Substitutions in a minibinder against a heme iron utilization protein

The starting design was a 94-residue minibinder that laid two helices against a heme iron utilization protein from unclassified Alphaproteobacteria. All structures and binding effects here were predicted from modelled interfaces, not measured.

Target sequence: MSLSSQSTVVAAGARALVRQCDRAILSTAQADEGGWPYGSLVMTACDYEGKPIMLLSDLAEHSKNLSQDVRASLLFDATDGLENPLTGARVTVMGRAVLTKTLTDRERYLARHPSSAVYVDFADFKFYSVEVTRVHQVAGFGQIDWISAEAFLCETSRMTEFAAVEAQIIEKLNRESMDKESLYGSVSLVLAGDDWSFTGIDPEGCDLRAGSRVRRILFDKPVTDLASTLDALKELAGRTTTA

Starting design: MEREVEGGKYKYTLIARAQIKEEDYEDRAEALRRLEKGLEKFSGAKVSLEIEREDLEDGKVLLKVKMKVETESEDLADELEEIVEFFLGNLQFH

Predicted structure:
């Protein structure tokens, strides 16, 4: 394996962990306290590139901190349920938290966290995107990697066309889940069943939710259009129907 | 949160508290009333909000919130509970 290939695999792993998490510990600096580090829990979504998206109230301490110092780090943690959590995977995303008014960021966040729809347009709530500077991954003992922003972020040149159809694909998968005779219904029944709903698709996989729980299903290889997306979902359904 | 079922109606009560600076009280109370109206608009369910203030030392107040939702749908009641919990968490209530 070349160093380039190894870097790509490591970065994809870190990105996958970030995409599958629905929350992170956000670290911000208290400018009025000499830059004292302040940690808080935030709910997250992820854009097509892999940048975290947050919806924050201006009334929260971390928003006040970000108004004075935009530097942030987010710790994503996949150690739940481990007897020794220090053996588990963790990813720190470091960057600048910037306001975003991008419709796609809004839509992806709301699909993952639909409870926010009631208050998303209140004057004190704003979306933030993390402009990634660097990433640090710990994945069990002995695997510690610093990952550049360039390596971490996905190429997005094909995302505009995919974004235009994503909502339609998701709608059909969720709407037809009750129709066992349709293609979308049969796929949805196997992958989502009665309890899970699809919330997003990106070239690397799909996200689902059931209440407050989230699930991510990875494709074997990237997809970029409706047909290849459905083929990838059908392949996964054929392999995972007993899960 | 308290959950009751009576005569086919689901009555959920959430109680939360935050210790805040006195100067932040009005913005927080307004945000809570915005949520109350937003929940009614979103769901059509009966929603009520009680806000109490207890003055503390050093320019701080204890903001106490009781929010009640009532609906004939368990799924809607669960959804409204989740919305309130996420909202209050975003404003760092406990």
């Amino acid at each position: 394996m070349s160093l380039s290939s190894q870097s790509t695999v490591v970065a994809a792993g870190a990105r996958a962990l970030v995409r599958q998490c629905d929350r992170a510990i956000l670290s911000t600096a208290q400018a009025d306290e000499g830059g004292w580090p302040y940690g808080s829990l935030v709910m997250t979504a992820c854009d097509y590139e892999g940048k975290p998206i947050m919806l924050l109230s201006d009334l929260a301490e971390h928003s006040k901190n970000l108004s004075q110092d935009v530097r942030a780090s987010l710790l994503f943690d996949a150690t739940d349920g481990l007897e020794n959590p220090l053996t588990g995977a963790r990813v720190t995303v470091m960057g600048r938290a910037v306001l975003t008014k991008t419709l796609t960021d809004r839509e992806r966040y709301l699909a993952r966290h639909p409870s926010s729809a009631v208050y998303v347009d209140f004057a004190d709530f704003k979306f933030y995107s993390v402009e990634v500077t660097r990433v640090h991954q710990v994945a069990g003992f002995g695997q510690i990697d610093w990952i550049s922003a360039e390596a971490f972020l996905c190429e997005t040149s094909r995302m505009t066309e995919f974004a235009a159809v994503e909502a339609q694909i998701i709608e059909k998968l969720n709407r037809e889940s009750m129709d066992k005779e349709s293609l979308y219904g049969s796929v949805s029944l196997v992958l989502a069943g009665d309890d899970w709903s699809f919330t997003g698709i990106d070239p690397e996989g799909c996200d689902l939710r059931a209440g407050s729980r989230v699930r991510r299903i990875l494709f074997d290889k990237p997809v970029t259009d409706l047909a290849s997306t459905l083929d990838a979902l059908k392949e996964l359904a054929g392999r995972t129907t007993t899960a | 949160m308290e959950r009751e079922v009576e005569g086919g109606k689901y009555k959920y009560t959430l109680i939360a508290r935050a210790q805040i600076k006195e100067e932040d009280y009005e913005d927080r109370a307004e945000a809570l009333r915005r949520l109350e109206k937003g929940l009614e608009k979103f769901s059509g369910a009966k929603v009520s909000l009680e806000i109490e203030r207890e003055d503390l030392e050093d320019g701080k107040v204890l903001l106490k919130v009781k929010m009640k939702v009532e609906t004939e749908s368990e799924d809607l009641a669960d959804e409204l509970e989740e919305i309130v919990e996420f909202f209050l968490g975003n404003l760092q209530f406990h």

On the binder's first helix, Asp24 and Arg34 formed salt bridges with target Lys64 and Asp124, respectively. The second helix set Ile83, Phe86, Phe87, Asn90 and Leu91 against a largely hydrophobic target surface that included Met43, Val118, Tyr119, Phe122 and Phe125. In the following loop, Gln92 touched target Ala60 and hydrogen-bonded to target Tyr38 and the Glu61 backbone.

With Arg28Phe, Glu82Ser and Gln92Gly engineered into the binder, the target was predicted to find it an essentially unchanged partner. On the first helix, Phe28 packed against target Leu59 where arginine had bonded to the backbone. On the second, Ser82 kept a hydrogen bond to target Ser115. Gly92 gave up all of glutamine's contacts. The starting design remained the incumbent, the best so far and the parent of the next mutant.

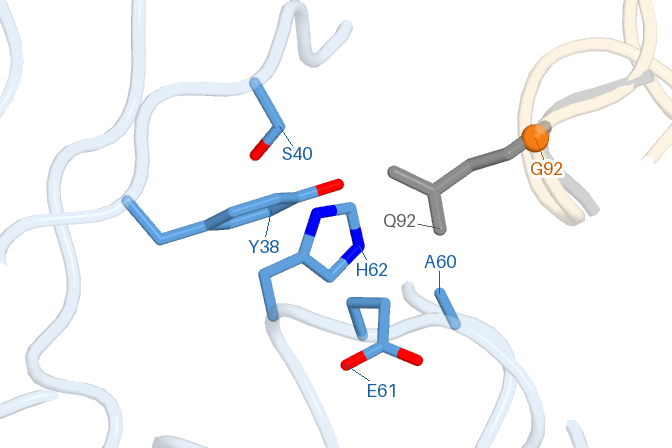
Gln92Gly, with the old side chain gray, the new residue orange, and target Tyr38, Ala60 and Glu61 blue. Here and below, any dashes link polar atoms that lie close in one sampled model; the text goes by what most predictions agree on, which may be fewer bonds.

According to the structural model, Asn90Lys with Gln92Gly greatly decreased binding. Asn90 had rested on target Phe125, but this mutant could not be placed reliably. Since Gly92 had just been tolerated, the likelier cause was a long, charged lysine at a hydrophobic site.

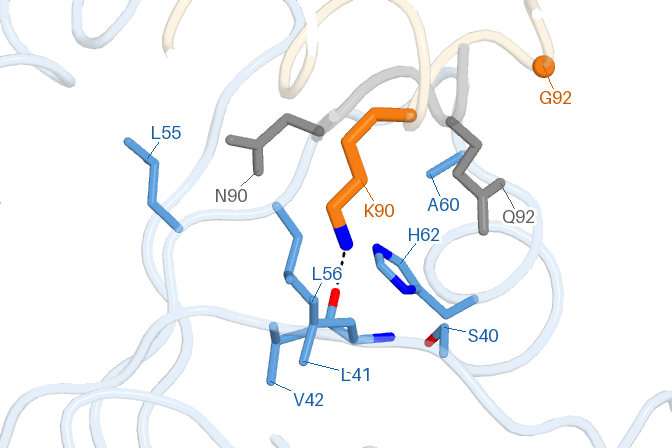
Asn90Lys and Gln92Gly, with target Leu41, Leu55, Ala60 and His62.

The modelled complex bearing Ala31Ser, Arg34Leu and Glu82Trp was likely looser than the incumbent's. Ser31, like alanine, only grazed the target. Leu34 still touched target Phe122 but could not pair with Asp124, and Trp82 left target Ser115 for Ser212. Binder Ile83 and Leu91 also lost packing contacts, so the cost may have been shared.

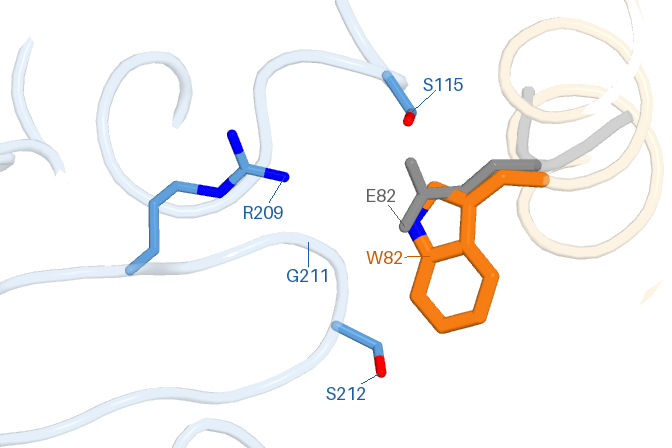
Glu82Trp, with target Ser115, Arg209 and Ser212.

In this model, Leu35Phe, Leu39Met and Leu91His appeared to leave the binder worse at binding. On the first helix, Phe35 gained packing against target Phe122 while Met39 stayed peripheral. His91 kept contact with target Phe125 and added hydrogen bonds to Ser57 and Asp124, and binder Phe86 replaced Ile83 against target Tyr119. These richer contacts did not explain the decline.

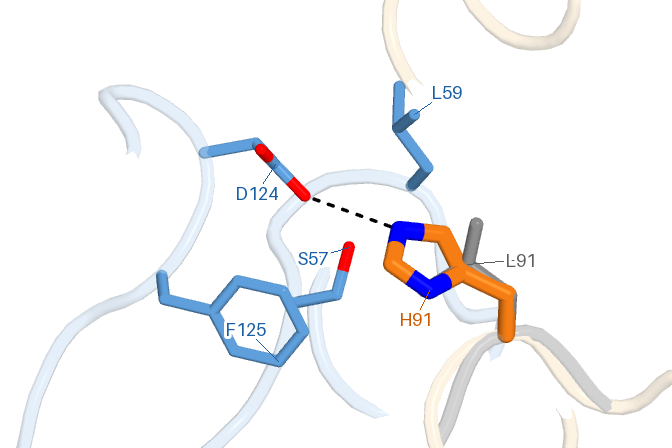
Leu91His, with target Ser57, Leu59, Asp124 and Phe125.

The Leu35Met, Leu91Val and Gln92Phe mutant was predicted to be a far worse binder than the incumbent. Met35 reached target Val118 and Tyr119, but the shorter Val91 only brushed target Phe125, Phe92 found no lasting partner, and binder Glu82 lost its hydrogen bond. Valine's short reach and poor fit to helices may have contributed.

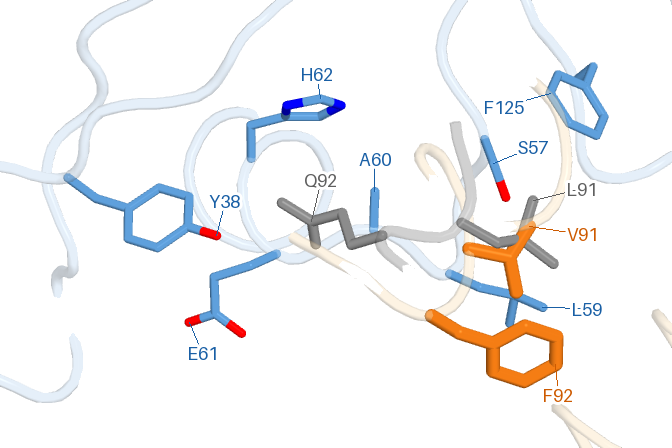
Leu91Val and Gln92Phe, with target Tyr38, Leu59, Glu61 and Phe125.

In the Asp24Glu and Glu82Ser mutant, the binder's computed hold was about the same. Glu24 preserved the salt bridge to target Lys64, though the longer side chain approached the like charge of target Glu61. Ser82 scarcely reached target Ser115, suggesting that the hydrogen bond there mattered little.

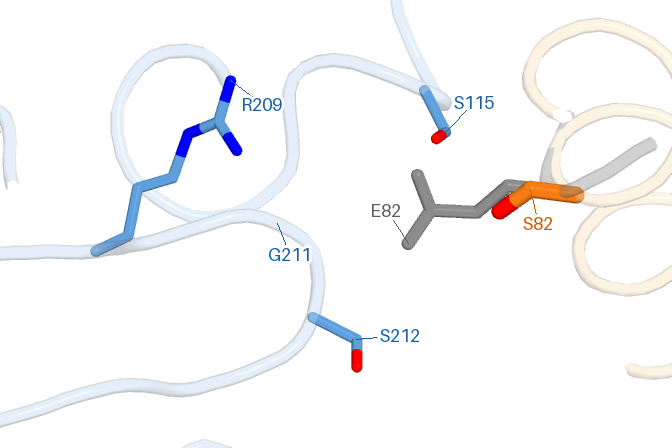
Glu82Ser, with target Ser115, Arg209 and Ser212.

With Glu57Pro and Glu82Ser built in, the target was expected to find the binder neither tighter nor looser. Binder position 57 lay in a loop and engaged the target with neither side chain, while Ser82 bonded to target Ser115 as glutamate had. The starting design stayed the incumbent.

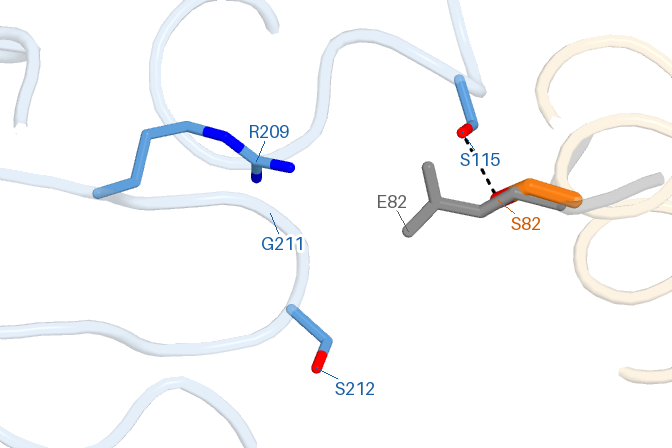
Glu82Ser, with target Ser115, Gly211 and Ser212.

According to the model, Arg28Phe, Lys60Arg and Asn90Ser increased binding. Phe28 again traded a backbone hydrogen bond for nonpolar contact with target Leu59, and position 60, on a binder strand, stayed clear of the target. Ser90 kept asparagine's contact with target Phe125. Because Phe28 had already appeared in a neutral mutant, the smaller serine was a plausible contributor, although it was not tested alone. This mutant became the incumbent.

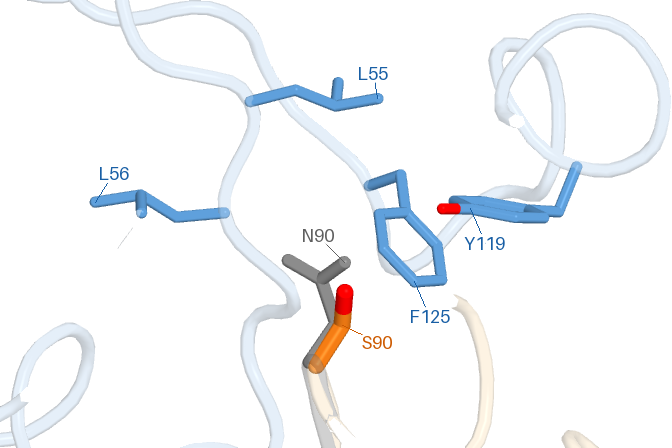
Asn90Ser, with target Leu55, Tyr119 and Phe125.

The predicted complex with Arg34Lys, Leu39Lys and Phe87Met was likely much looser than the incumbent's. Lys34 kept the charge but lost the bridge to target Asp124, and Lys39 lost leucine's light touch on target Val118. Phe87 had spanned target Tyr119, Phe122 and Phe125, whereas methionine reached only Tyr119. Binder Phe86 also met that tyrosine, apparently without compensating.

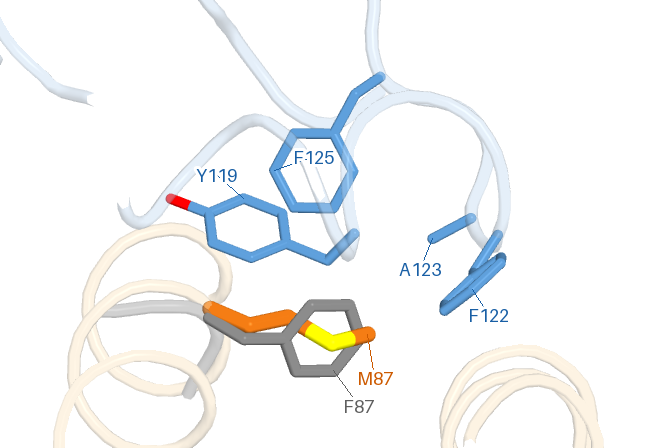
Phe87Met, with target Tyr119, Phe122 and Phe125.

In this model, Phe28Asp, Leu39Phe and Phe87Trp appeared to leave the binder far worse at binding. No trustworthy bound arrangement emerged, so the new contacts were unknown. A charge beside target Leu59, or bulkier rings near target Val118 and the aromatic cluster, could each have been responsible.

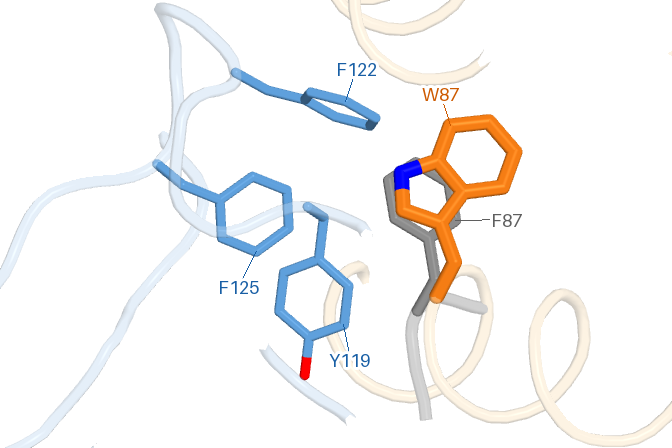
Phe87Trp, with target Tyr119, Phe122 and Phe125.

The Gly38Ala and Val84Ile mutant was a better predicted binder than the incumbent. Gly38, on the first helix, had only skimmed target Val118, whereas alanine's methyl group met target Phe122. Position 84 made no stable target contact either way, and binder Ile83 slipped off target Tyr119. Alanine may have filled a gap and steadied its helix, though isoleucine could have helped internally. Both were carried forward.

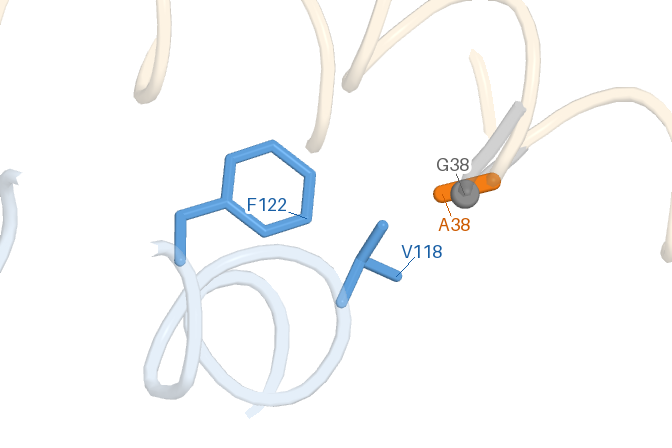
Gly38Ala, with target Val118 and Phe122.

In the Met67Phe and Gly89Met mutant, the binder's modelled hold was stronger. Gly89 had offered the target nothing, but methionine extended from the second helix onto target Leu41 and Met43. Strand position 67 remained outside the interface, and binder Leu91 lost a contact with target Ser57. The wider hydrophobic footprint was the simplest explanation, although Phe67 might have acted through the fold. This mutant became the incumbent.

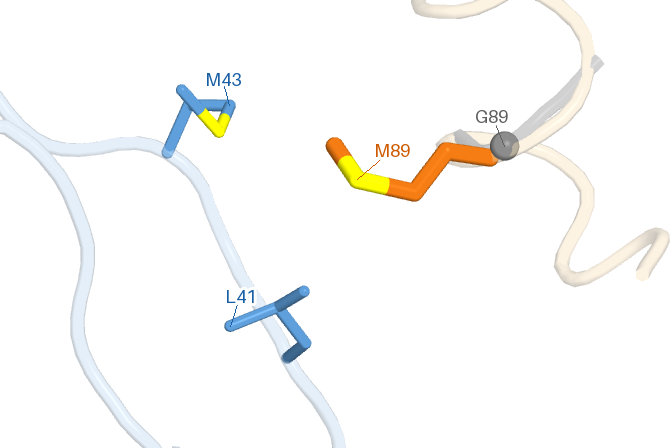
Gly89Met, with target Leu41 and Met43.

With Glu22Ala, Glu40Lys and Gln92Gly introduced, the target was predicted to find the binder much the same partner. Neither first-helix position engaged the target before or after. Binder Ile83 regained target Tyr119, while Ala38 parted from target Phe122. Gly92 again shed glutamine's hydrogen bonds without evident cost, suggesting that they were dispensable.

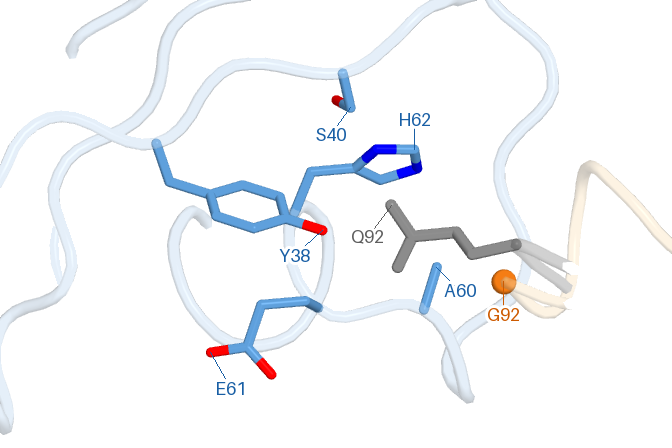
Gln92Gly, with target Tyr38, Ala60 and Glu61.

According to the structural model, Val5His, Glu6Ser and Leu63Val left binding essentially unaffected. All lay on binder strands, without lasting target contact before or after, although binder Asp27 lost its packing against target Leu59.

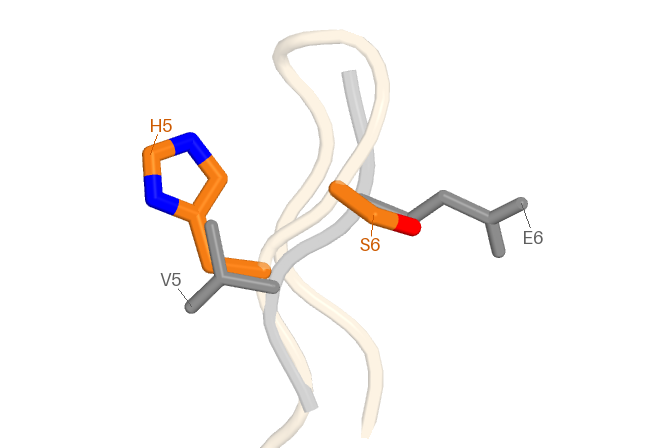
Val5His and Glu6Ser, with no target residue near enough to draw.

The modelled complex bearing Arg34Gln and Ile83Thr was likely no different from the incumbent's. Gln34 stayed against target Phe122 without bridging to Asp124. Thr83 kept target Val118 and exchanged Ser115 for Tyr119, and binder Glu82 lost its hydrogen bond. This argued against blaming the earlier Leu34 and Lys34 results on the missing salt bridge alone.

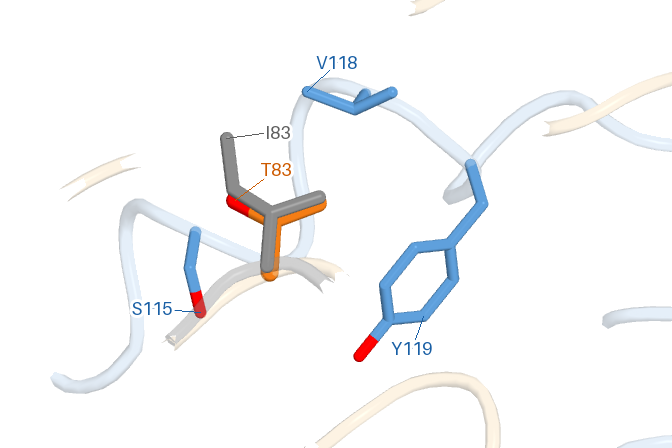
Ile83Thr, with target Ser115, Val118 and Tyr119.

In this model, Phe28Val and Phe87Met appeared to leave the binder much worse at binding. Val28 still touched target Leu59 and Met87 still reached target Tyr119, Phe122 and Phe125, though binder Ala38 lost its packing. Valine and methionine probably covered these partners less fully than the broad, rigid rings had, but their effects were not separated.

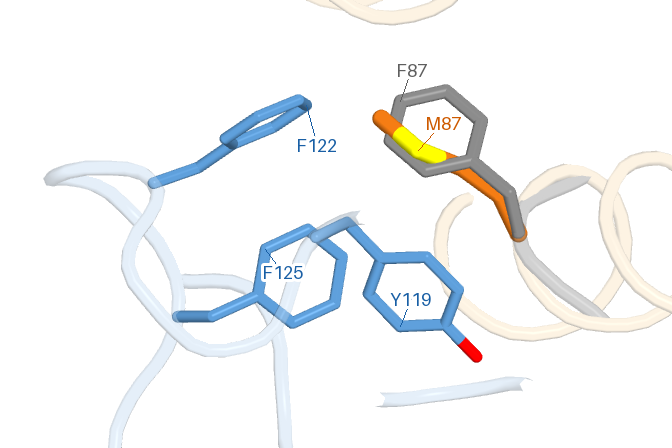
Phe87Met, with target Tyr119, Phe122 and Phe125.

The best design overall was therefore the incumbent established by Met67Phe and Gly89Met, which also carried Arg28Phe, Gly38Ala, Lys60Arg, Val84Ile and Asn90Ser. It was predicted to bind far better than the start, with a confidently modelled interface.

Final design: MEREVEGGKYKYTLIARAQIKEEDYEDFAEALRRLEKALEKFSGAKVSLEIEREDLEDGRVLLKVKFKVETESEDLADELEEIIEFFLMSLQFH

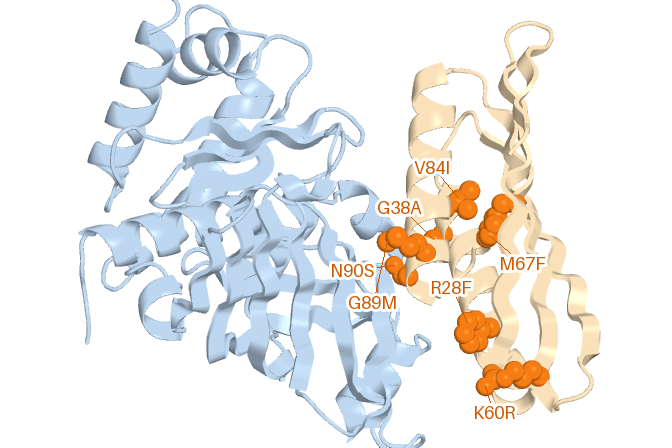
The final complex, with the target pale blue, the binder pale orange and side chains that differ from the start as orange spheres.

The predictions favored a well-fitted hydrophobic face centred on binder Phe87, against target Tyr119, Phe122 and Phe125. Around it they favored small residues at binder positions 38 and 90, Phe28 and Leu91 against target Leu59, and a long nonpolar Met89 reaching target Leu41 and Met43. Binder Phe42, Ile83 and Phe86 completed the face, and either acidic residue at position 24 paired with target Lys64. The polar contacts of binder Arg34, Glu82 and Gln92 seemed replaceable, though not necessarily by any residue.

The predictions disfavored every mutant that replaced binder Phe87 or Leu91, altered Leu35 or Leu39, or put lysine at position 90. Because substitutions always came in groups, these preferences remained inferences, but close nonpolar packing seemed to count for more than added hydrogen bonds.